The target is a DUF3127 domain-containing protein.

Target sequence: MEVSGSIKKIGDTQQVTASFSKRELVVTTEEQYPQHLMIEFVQDKTSLLDSYSPGDKVTVGINLRGREWTSPQNEVKYFNSIQGWRIEKVGAQGGDPSSNGAAPAAPPMAPMDEEDDDLPF

Starting minibinder sequence: SGLAEKILEKMMEIGSKGGTKDDYYKLFAEVEKENPQEKKVVKDFKEAVEKAKDLEEALHTADLIAYAYS

Predicted complex (target, then binder):
Amino acid sequence: MEVSGSIKKIGDTQQVTASFSKRELVVTTEEQYPQHLMIEFVQDKTSLLDSYSPGDKVTVGINLRGREWTSPQNEVKYFNSIQGWRIEKVGAQGGDPSSNGAAPAAPPMAPMDEEDDDLPF
Amino acid sequence: SGLAEKILEKMMEIGSKGGTKDDYYKLFAEVEKENPQEKKVVKDFKEAVEKAKDLEEALHTADLIAYAYS
Repeated sequence: MEVSGSIKKIGDTQQVTASFSKRELVVTTEEQYPQHLMIEFVQDKTSLLDSYSPGDKVTVGINLRGREWTSPQNEVKYFNSIQGWRIEKVGAQGGDPSSNGAAPAAPPMAPMDEEDDDLPF
Repeated sequence: SGLAEKILEKMMEIGSKGGTKDDYYKLFAEVEKENPQEKKVVKDFKEAVEKAKDLEEALHTADLIAYAYS
């Protein structure tokens, strides 16, 4: 299973226990209404993120985990996580040679409606 | 492997019954006694309980540990 988007955030490696580490990645999907997905990388997979930076366009190999749990108060809860096992850069369209001059730029598609992007609540 | 997933299942059952940290430590002692070659797996779960601020954090870390061993 894969998700594609731009890296919004790369967390530091967390040493959760003496022998267990994790790292959080946030990917913003390229949809009409972008989604911000937190993906966890554990143990030796934490090093996969070392060569990436915020703003990189990526495709991430993921596994979905979910469990149902009933509390002592008889309340049913659901816990979901996204586990990352692979990450690859998505190449820029037509722009691999490093010494390309300025491409003719259409005006960037600025997010003209960002003024209402969830901030009121 | 299957052991890590079984430990997670038993931890979730203890949590559902309102168990204490001592109930978790008893579980880990039994598992270690029955599986002496798996001390690293048991140590990881034990530390997840020791370092967690609450039950939800302990169970999330245990889920990640079970996933890592799968």

All structures and binding outcomes described here are computed, not measured.

The first mutant, p.His60Lys, has higher predicted affinity than its parent, the starting design. In binder helix 4, His60 hydrogen-bonds to target Glu40, whereas lysine lies against target Phe79. The pose shifts, bringing binder Met12 and Leu59 onto Phe79 too, while Thr61 and Leu64 leave target Val16 and Glu40, respectively. Better burial of the aromatic ring plausibly outweighs these losses. This mutant becomes the parent.

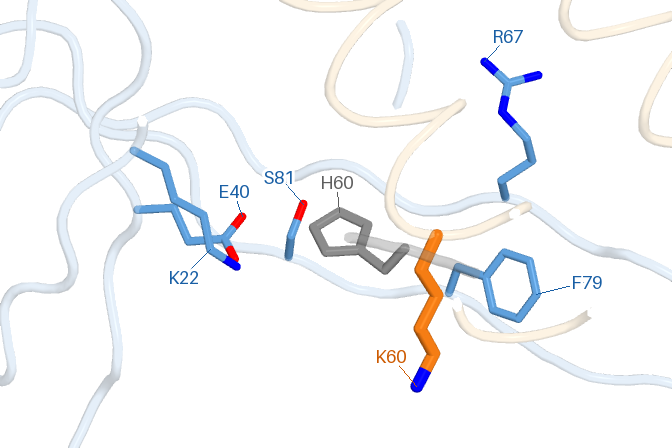
The p.His60Lys site, with the old side chain gray, the new one orange and target residues, including Glu40 and Phe79, blue. Here and below, any dashes link polar atoms that lie close in one sampled model; the text counts only contacts that most of the models share.

The pair p.Glu9Asp/p.Asp54Thr outperforms the parent in silico. In helix 1, Glu9 has no stable partner, but the shorter aspartate forms a salt bridge with target Arg67. Binder Glu5 also pairs with target Arg65, while binder Asp63 gives up its bridge to Arg67. Loop position 54 makes no lasting contact as either residue. Charge pairing along helix 1 is the likelier explanation, although neither edit is tested alone. Both are carried forward.

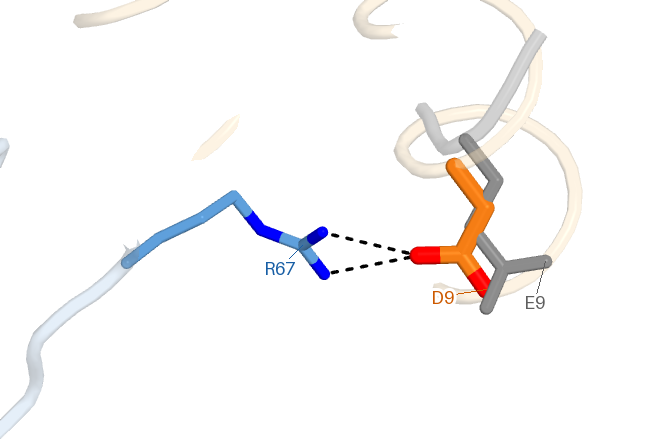
The p.Glu9Asp edit beside target Arg67.

With p.Lys10Arg, predicted affinity is essentially unchanged. This helix 1 position keeps its positive charge, and neither side chain engages the target consistently. The parent is retained.

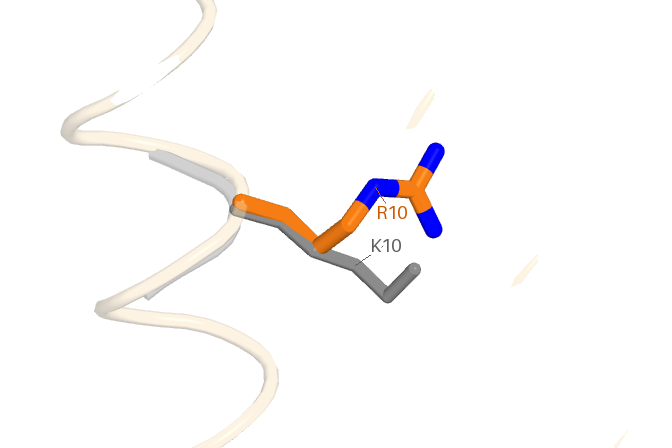
The p.Lys10Arg site, with no target residue near enough to show.

The edit p.Glu57Asp is computed to be neutral and is not kept. Neither acid at this helix 4 position holds a target contact, and new packing between binder Glu56 and target Lys77 brings no evident benefit.

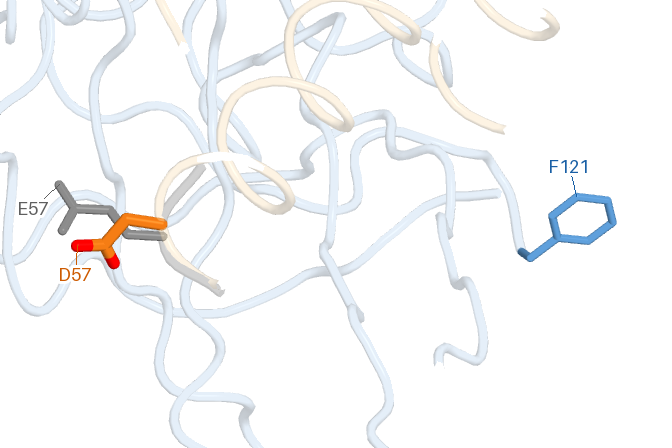
The p.Glu57Asp edit with target Phe121.

Predicted affinity is higher for p.Ala68Gly. Near the end of helix 4, alanine rests on target Phe20, while glycine only grazes Phe20 and Val42. In exchange, binder Tyr69 reaches target Phe20, Leu64 moves from target Glu40 to Val42, and Asp44 replaces Glu47 as the hydrogen-bond partner of target Thr17. Removing the methyl group may let larger neighbors settle onto this hydrophobic patch. The edit joins the parent.

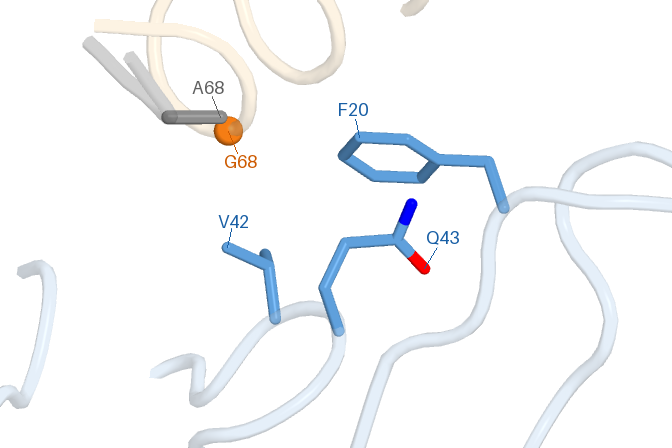
The p.Ala68Gly edit among target Phe20, Val42 and Gln43.

The p.Leu55Ile mutant matches the parent in silico and is set aside. At the start of helix 4, both isomers pack against target Trp69, which appears to accept either branching pattern.

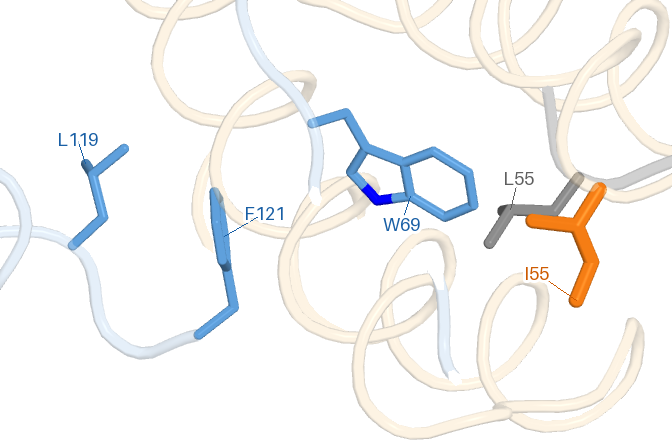
The p.Leu55Ile edit with target Trp69, Leu119 and Phe121.

In helix 2, p.Lys21Ile leaves predicted affinity about where it was. Neither the charged nor the hydrophobic residue makes a persistent target contact, and the parent stands.

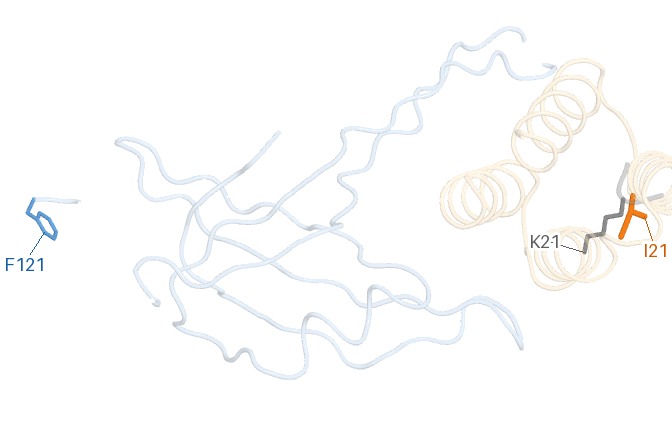
The p.Lys21Ile edit with target Phe121.

The edit p.Gly15Ile is computed to be strongly unfavorable. Glycine in helix 1 only brushes target Trp69 and Pro72, and isoleucine packs against both. However, binder Met12 loses its backbone hydrogen bond to target Trp69 and its packing with Trp69 and Phe79. The branched side chain probably wedges the helix away from this target loop, costing more than its own contacts return. Glycine stays.

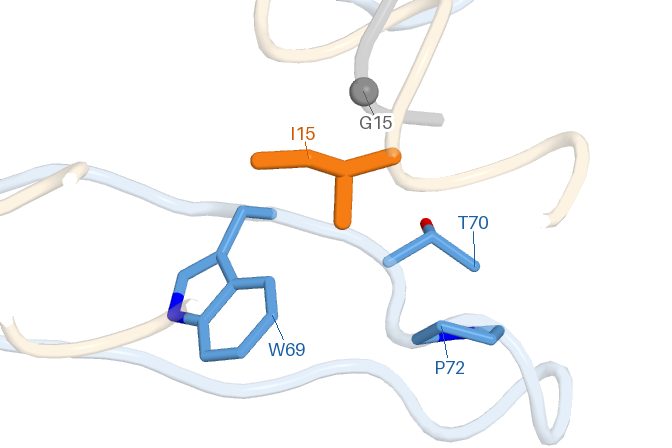
The p.Gly15Ile edit beside target Trp69, Thr70 and Pro72.

For p.Tyr67Val, predicted affinity is comparable to the parent's. The helix 4 tyrosine covers target Val42, Arg65, Gln83 and Met109 and hydrogen-bonds to Asn63, whereas valine keeps only Arg65 and Gln83. The pose shifts, and target Arg67 regains a salt bridge with binder Asp63 while losing contact with binder Met12. Either the rearrangement compensates, or the ring contributes less than its reach suggests. The edit is not adopted.

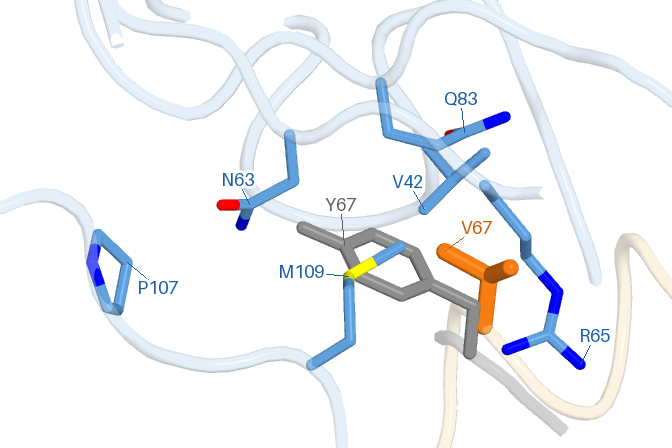
The p.Tyr67Val edit with target Val42, Asn63, Arg65, Gln83 and Met109.

The p.Glu5Met/p.Tyr67His mutant underperforms in silico and is dropped. In helix 1, Glu5 bridges target Arg65 and Arg67, but uncharged methionine hardly reaches Arg67. Histidine retains only target Arg65 from the tyrosine's partners, and binder Asp63 switches its salt bridge from Arg65 to Arg67. Depriving Arg65 of its acidic partners is a plausible cause, though the effects of the two edits cannot be separated.

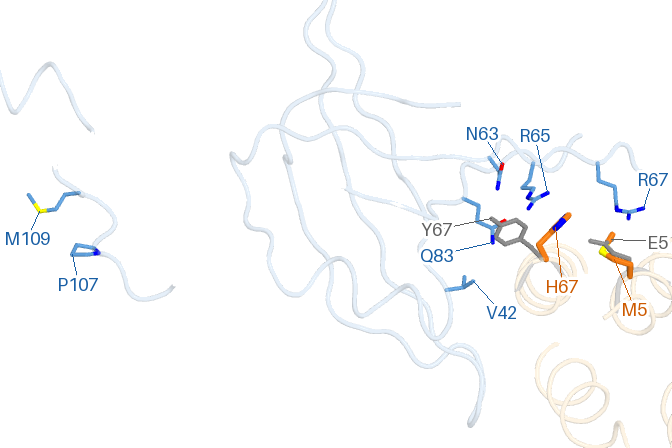
The p.Glu5Met/p.Tyr67His edits with target residues including Asn63, Arg65, Arg67 and Gln83.

Predicted affinity is lower with p.Leu8Tyr, so leucine remains. Both residues lie against target Arg67 from helix 1, but in the mutant binder Met12 no longer contacts target Phe79. The larger ring may disturb the methionine one helical turn away.

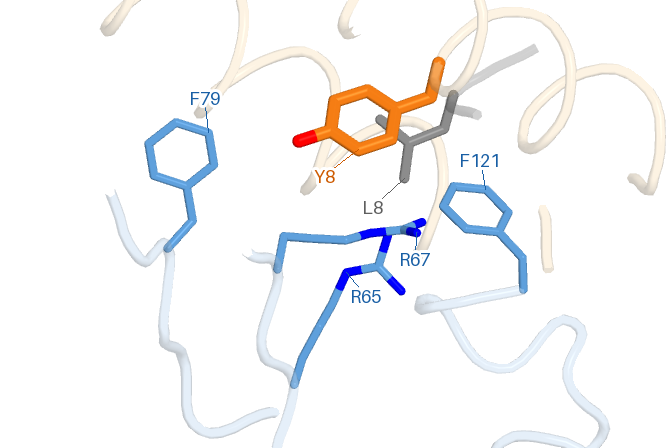
The p.Leu8Tyr edit near target Arg65, Arg67 and Phe79.

The loop edit p.Lys53Gln makes no appreciable difference in silico. Neither lysine nor glutamine has a stable target partner, so the charge seems unimportant here. The parent is unchanged.

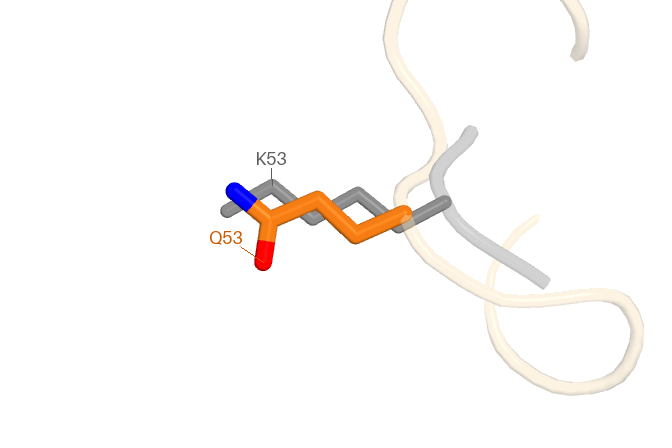
The p.Lys53Gln site, with no target residue in drawing range.

The combination p.Leu55Ala/p.Leu64His is computed to be unfavorable and is discarded. Alanine is too short to maintain Leu55's contact with target Trp69. Further along helix 4, histidine keeps Leu64's contact with target Phe20 and hydrogen-bonds to Glu40, but leaves Val42, and binder Tyr69 comes off Phe20. Both edits reduce hydrophobic packing, and either could be responsible.

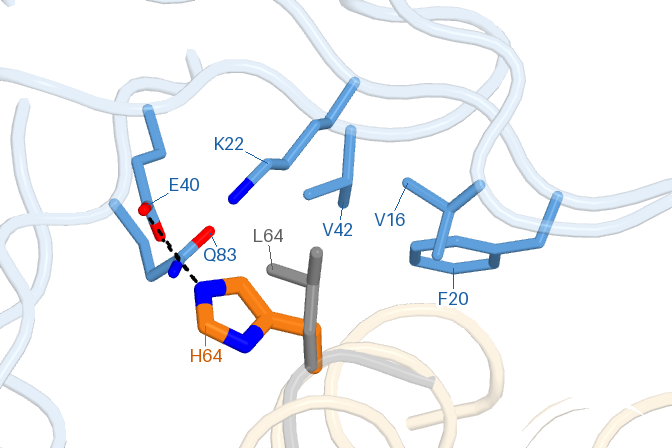
The p.Leu64His edit with target residues including Phe20, Glu40 and Val42.

With p.Leu55Val, predicted affinity holds roughly level. Valine only skims target Trp69, where leucine packs against it, suggesting that close contact at this position is not essential. The parent keeps leucine.

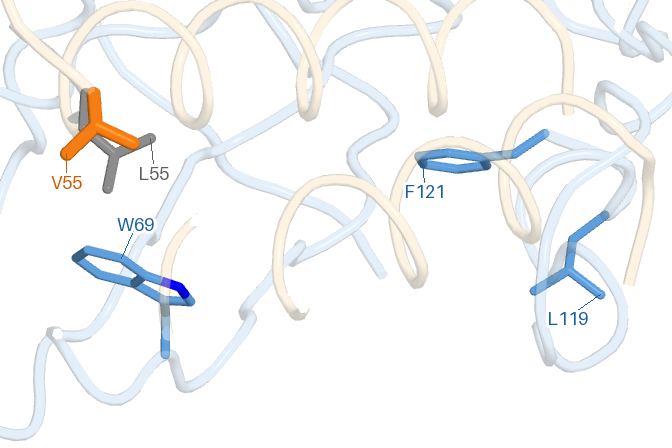
The p.Leu55Val edit with target Trp69, Leu119 and Phe121.

The p.Leu55Asp/p.Ile65Thr mutant underperforms by a wide margin in silico and is rejected. In helix 4, aspartate loses target Trp69, and threonine replaces Ile65's packing against target Phe20 with glancing contacts to Thr17 and Phe20. The salt bridge from binder Glu5 to target Arg65 and the hydrogen bond from binder Tyr67 to target Asn63 also disappear. Polar groups are costly to strip of water and probably suit these aromatic surfaces poorly, but each edit's share is unknown.

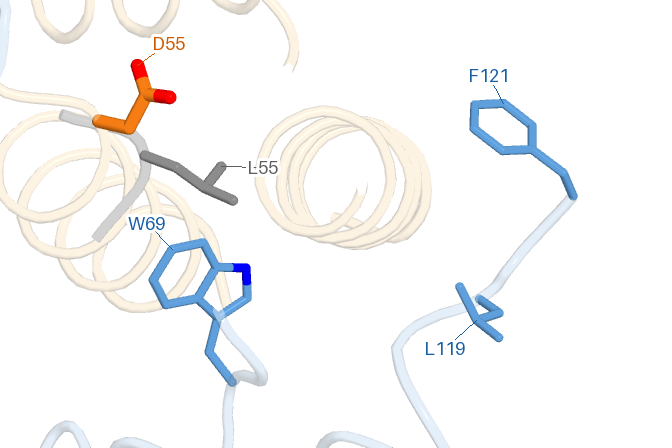
The p.Leu55Asp edit with target Trp69, Leu119 and Phe121.

For p.Leu64Phe/p.Tyr67Ala, predicted affinity is lower. Phenylalanine keeps leucine's contacts with target Phe20 and Val42 and adds Val16, Lys22 and Glu40. Alanine retains only target Arg65 and Gln83, and binder Asp44 loses its hydrogen bond to target Thr17. Since valine at binder position 67 keeps the same partners without penalty, the contacts do not readily explain the result. Phenylalanine may crowd its site, or alanine may be too small. Neither edit is kept.

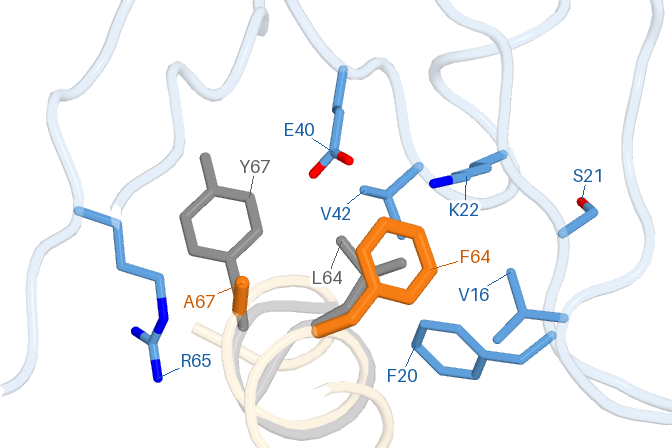
The p.Leu64Phe/p.Tyr67Ala edits with target residues including Val16, Phe20, Lys22, Glu40, Val42 and Arg65.

The edit p.Leu59Ala is computed to be unfavorable and is not carried forward. Like leucine, alanine touches target Trp69 and Phe79 from helix 4. However, binder Met12 and Ser16 lose their hydrogen bonds to Trp69, and Met12 leaves Phe79. Leucine's bulk appears to support the cluster that holds helix 1 against these aromatic residues.

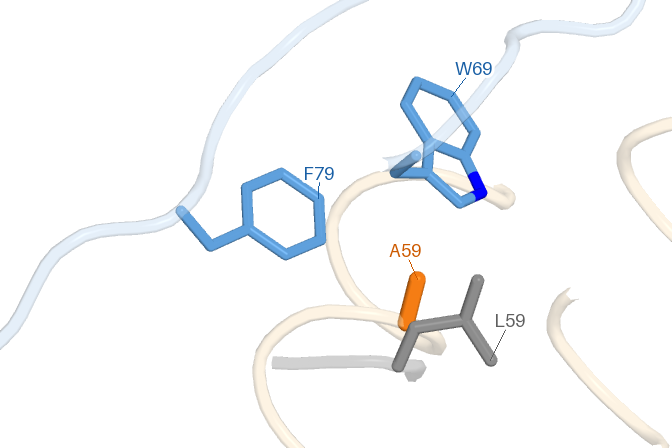
The p.Leu59Ala edit beside target Trp69 and Phe79.

The best design overall carries p.Glu9Asp/p.Asp54Thr/p.His60Lys/p.Ala68Gly. Its predicted affinity is much higher than that of the starting design, and its interface is modelled with confidence.

Final sequence: SGLAEKILDKMMEIGSKGGTKDDYYKLFAEVEKENPQEKKVVKDFKEAVEKAKTLEEALKTADLIAYGYS

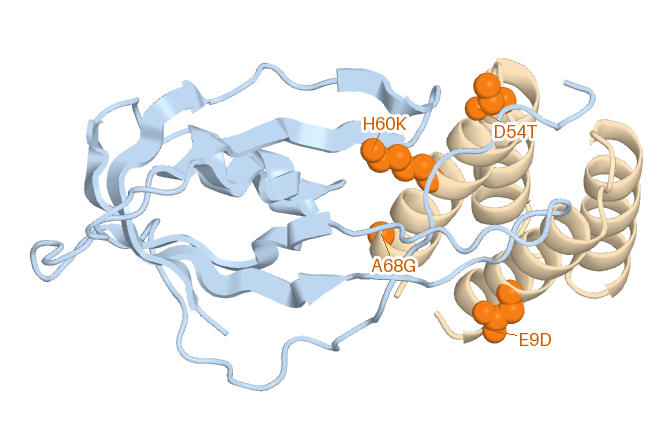
The final complex, with the target pale blue, the binder pale orange and side chains that differ from the start as orange spheres.

The predictions favor a binder that covers two aromatic patches and pairs acids with the target's arginines. At target Trp69 and Phe79, they favor the aliphatic side chains of binder Met12 and Leu59, supported by hydrogen bonding from Ser16, lysine rather than histidine at position 60, and leucine, isoleucine or valine at 55. At target Phe20 and Val42, they favor hydrophobic binder residues Leu64, Ile65 and Tyr69, with glycine at 68. Target Arg65 and Arg67 are met by binder Glu5, Asp9 and Asp63, while helix 3 residues Asp44, Glu47 and Lys51 hydrogen-bond along target Val16 to Ser19. Binder position 67 accepts tyrosine or valine.

The predictions argue against a bulky residue at binder position 15, tyrosine at 8 and truncation at 59, each of which costs Met12 its contact with target Phe79. On the less direct evidence of paired edits, they also disfavor removing the charge at binder position 5, placing polar residues at 55, 64 or 65, and enlarging 64 while shrinking 67. An added contact is not expected to help when it displaces those that already hold the interface together.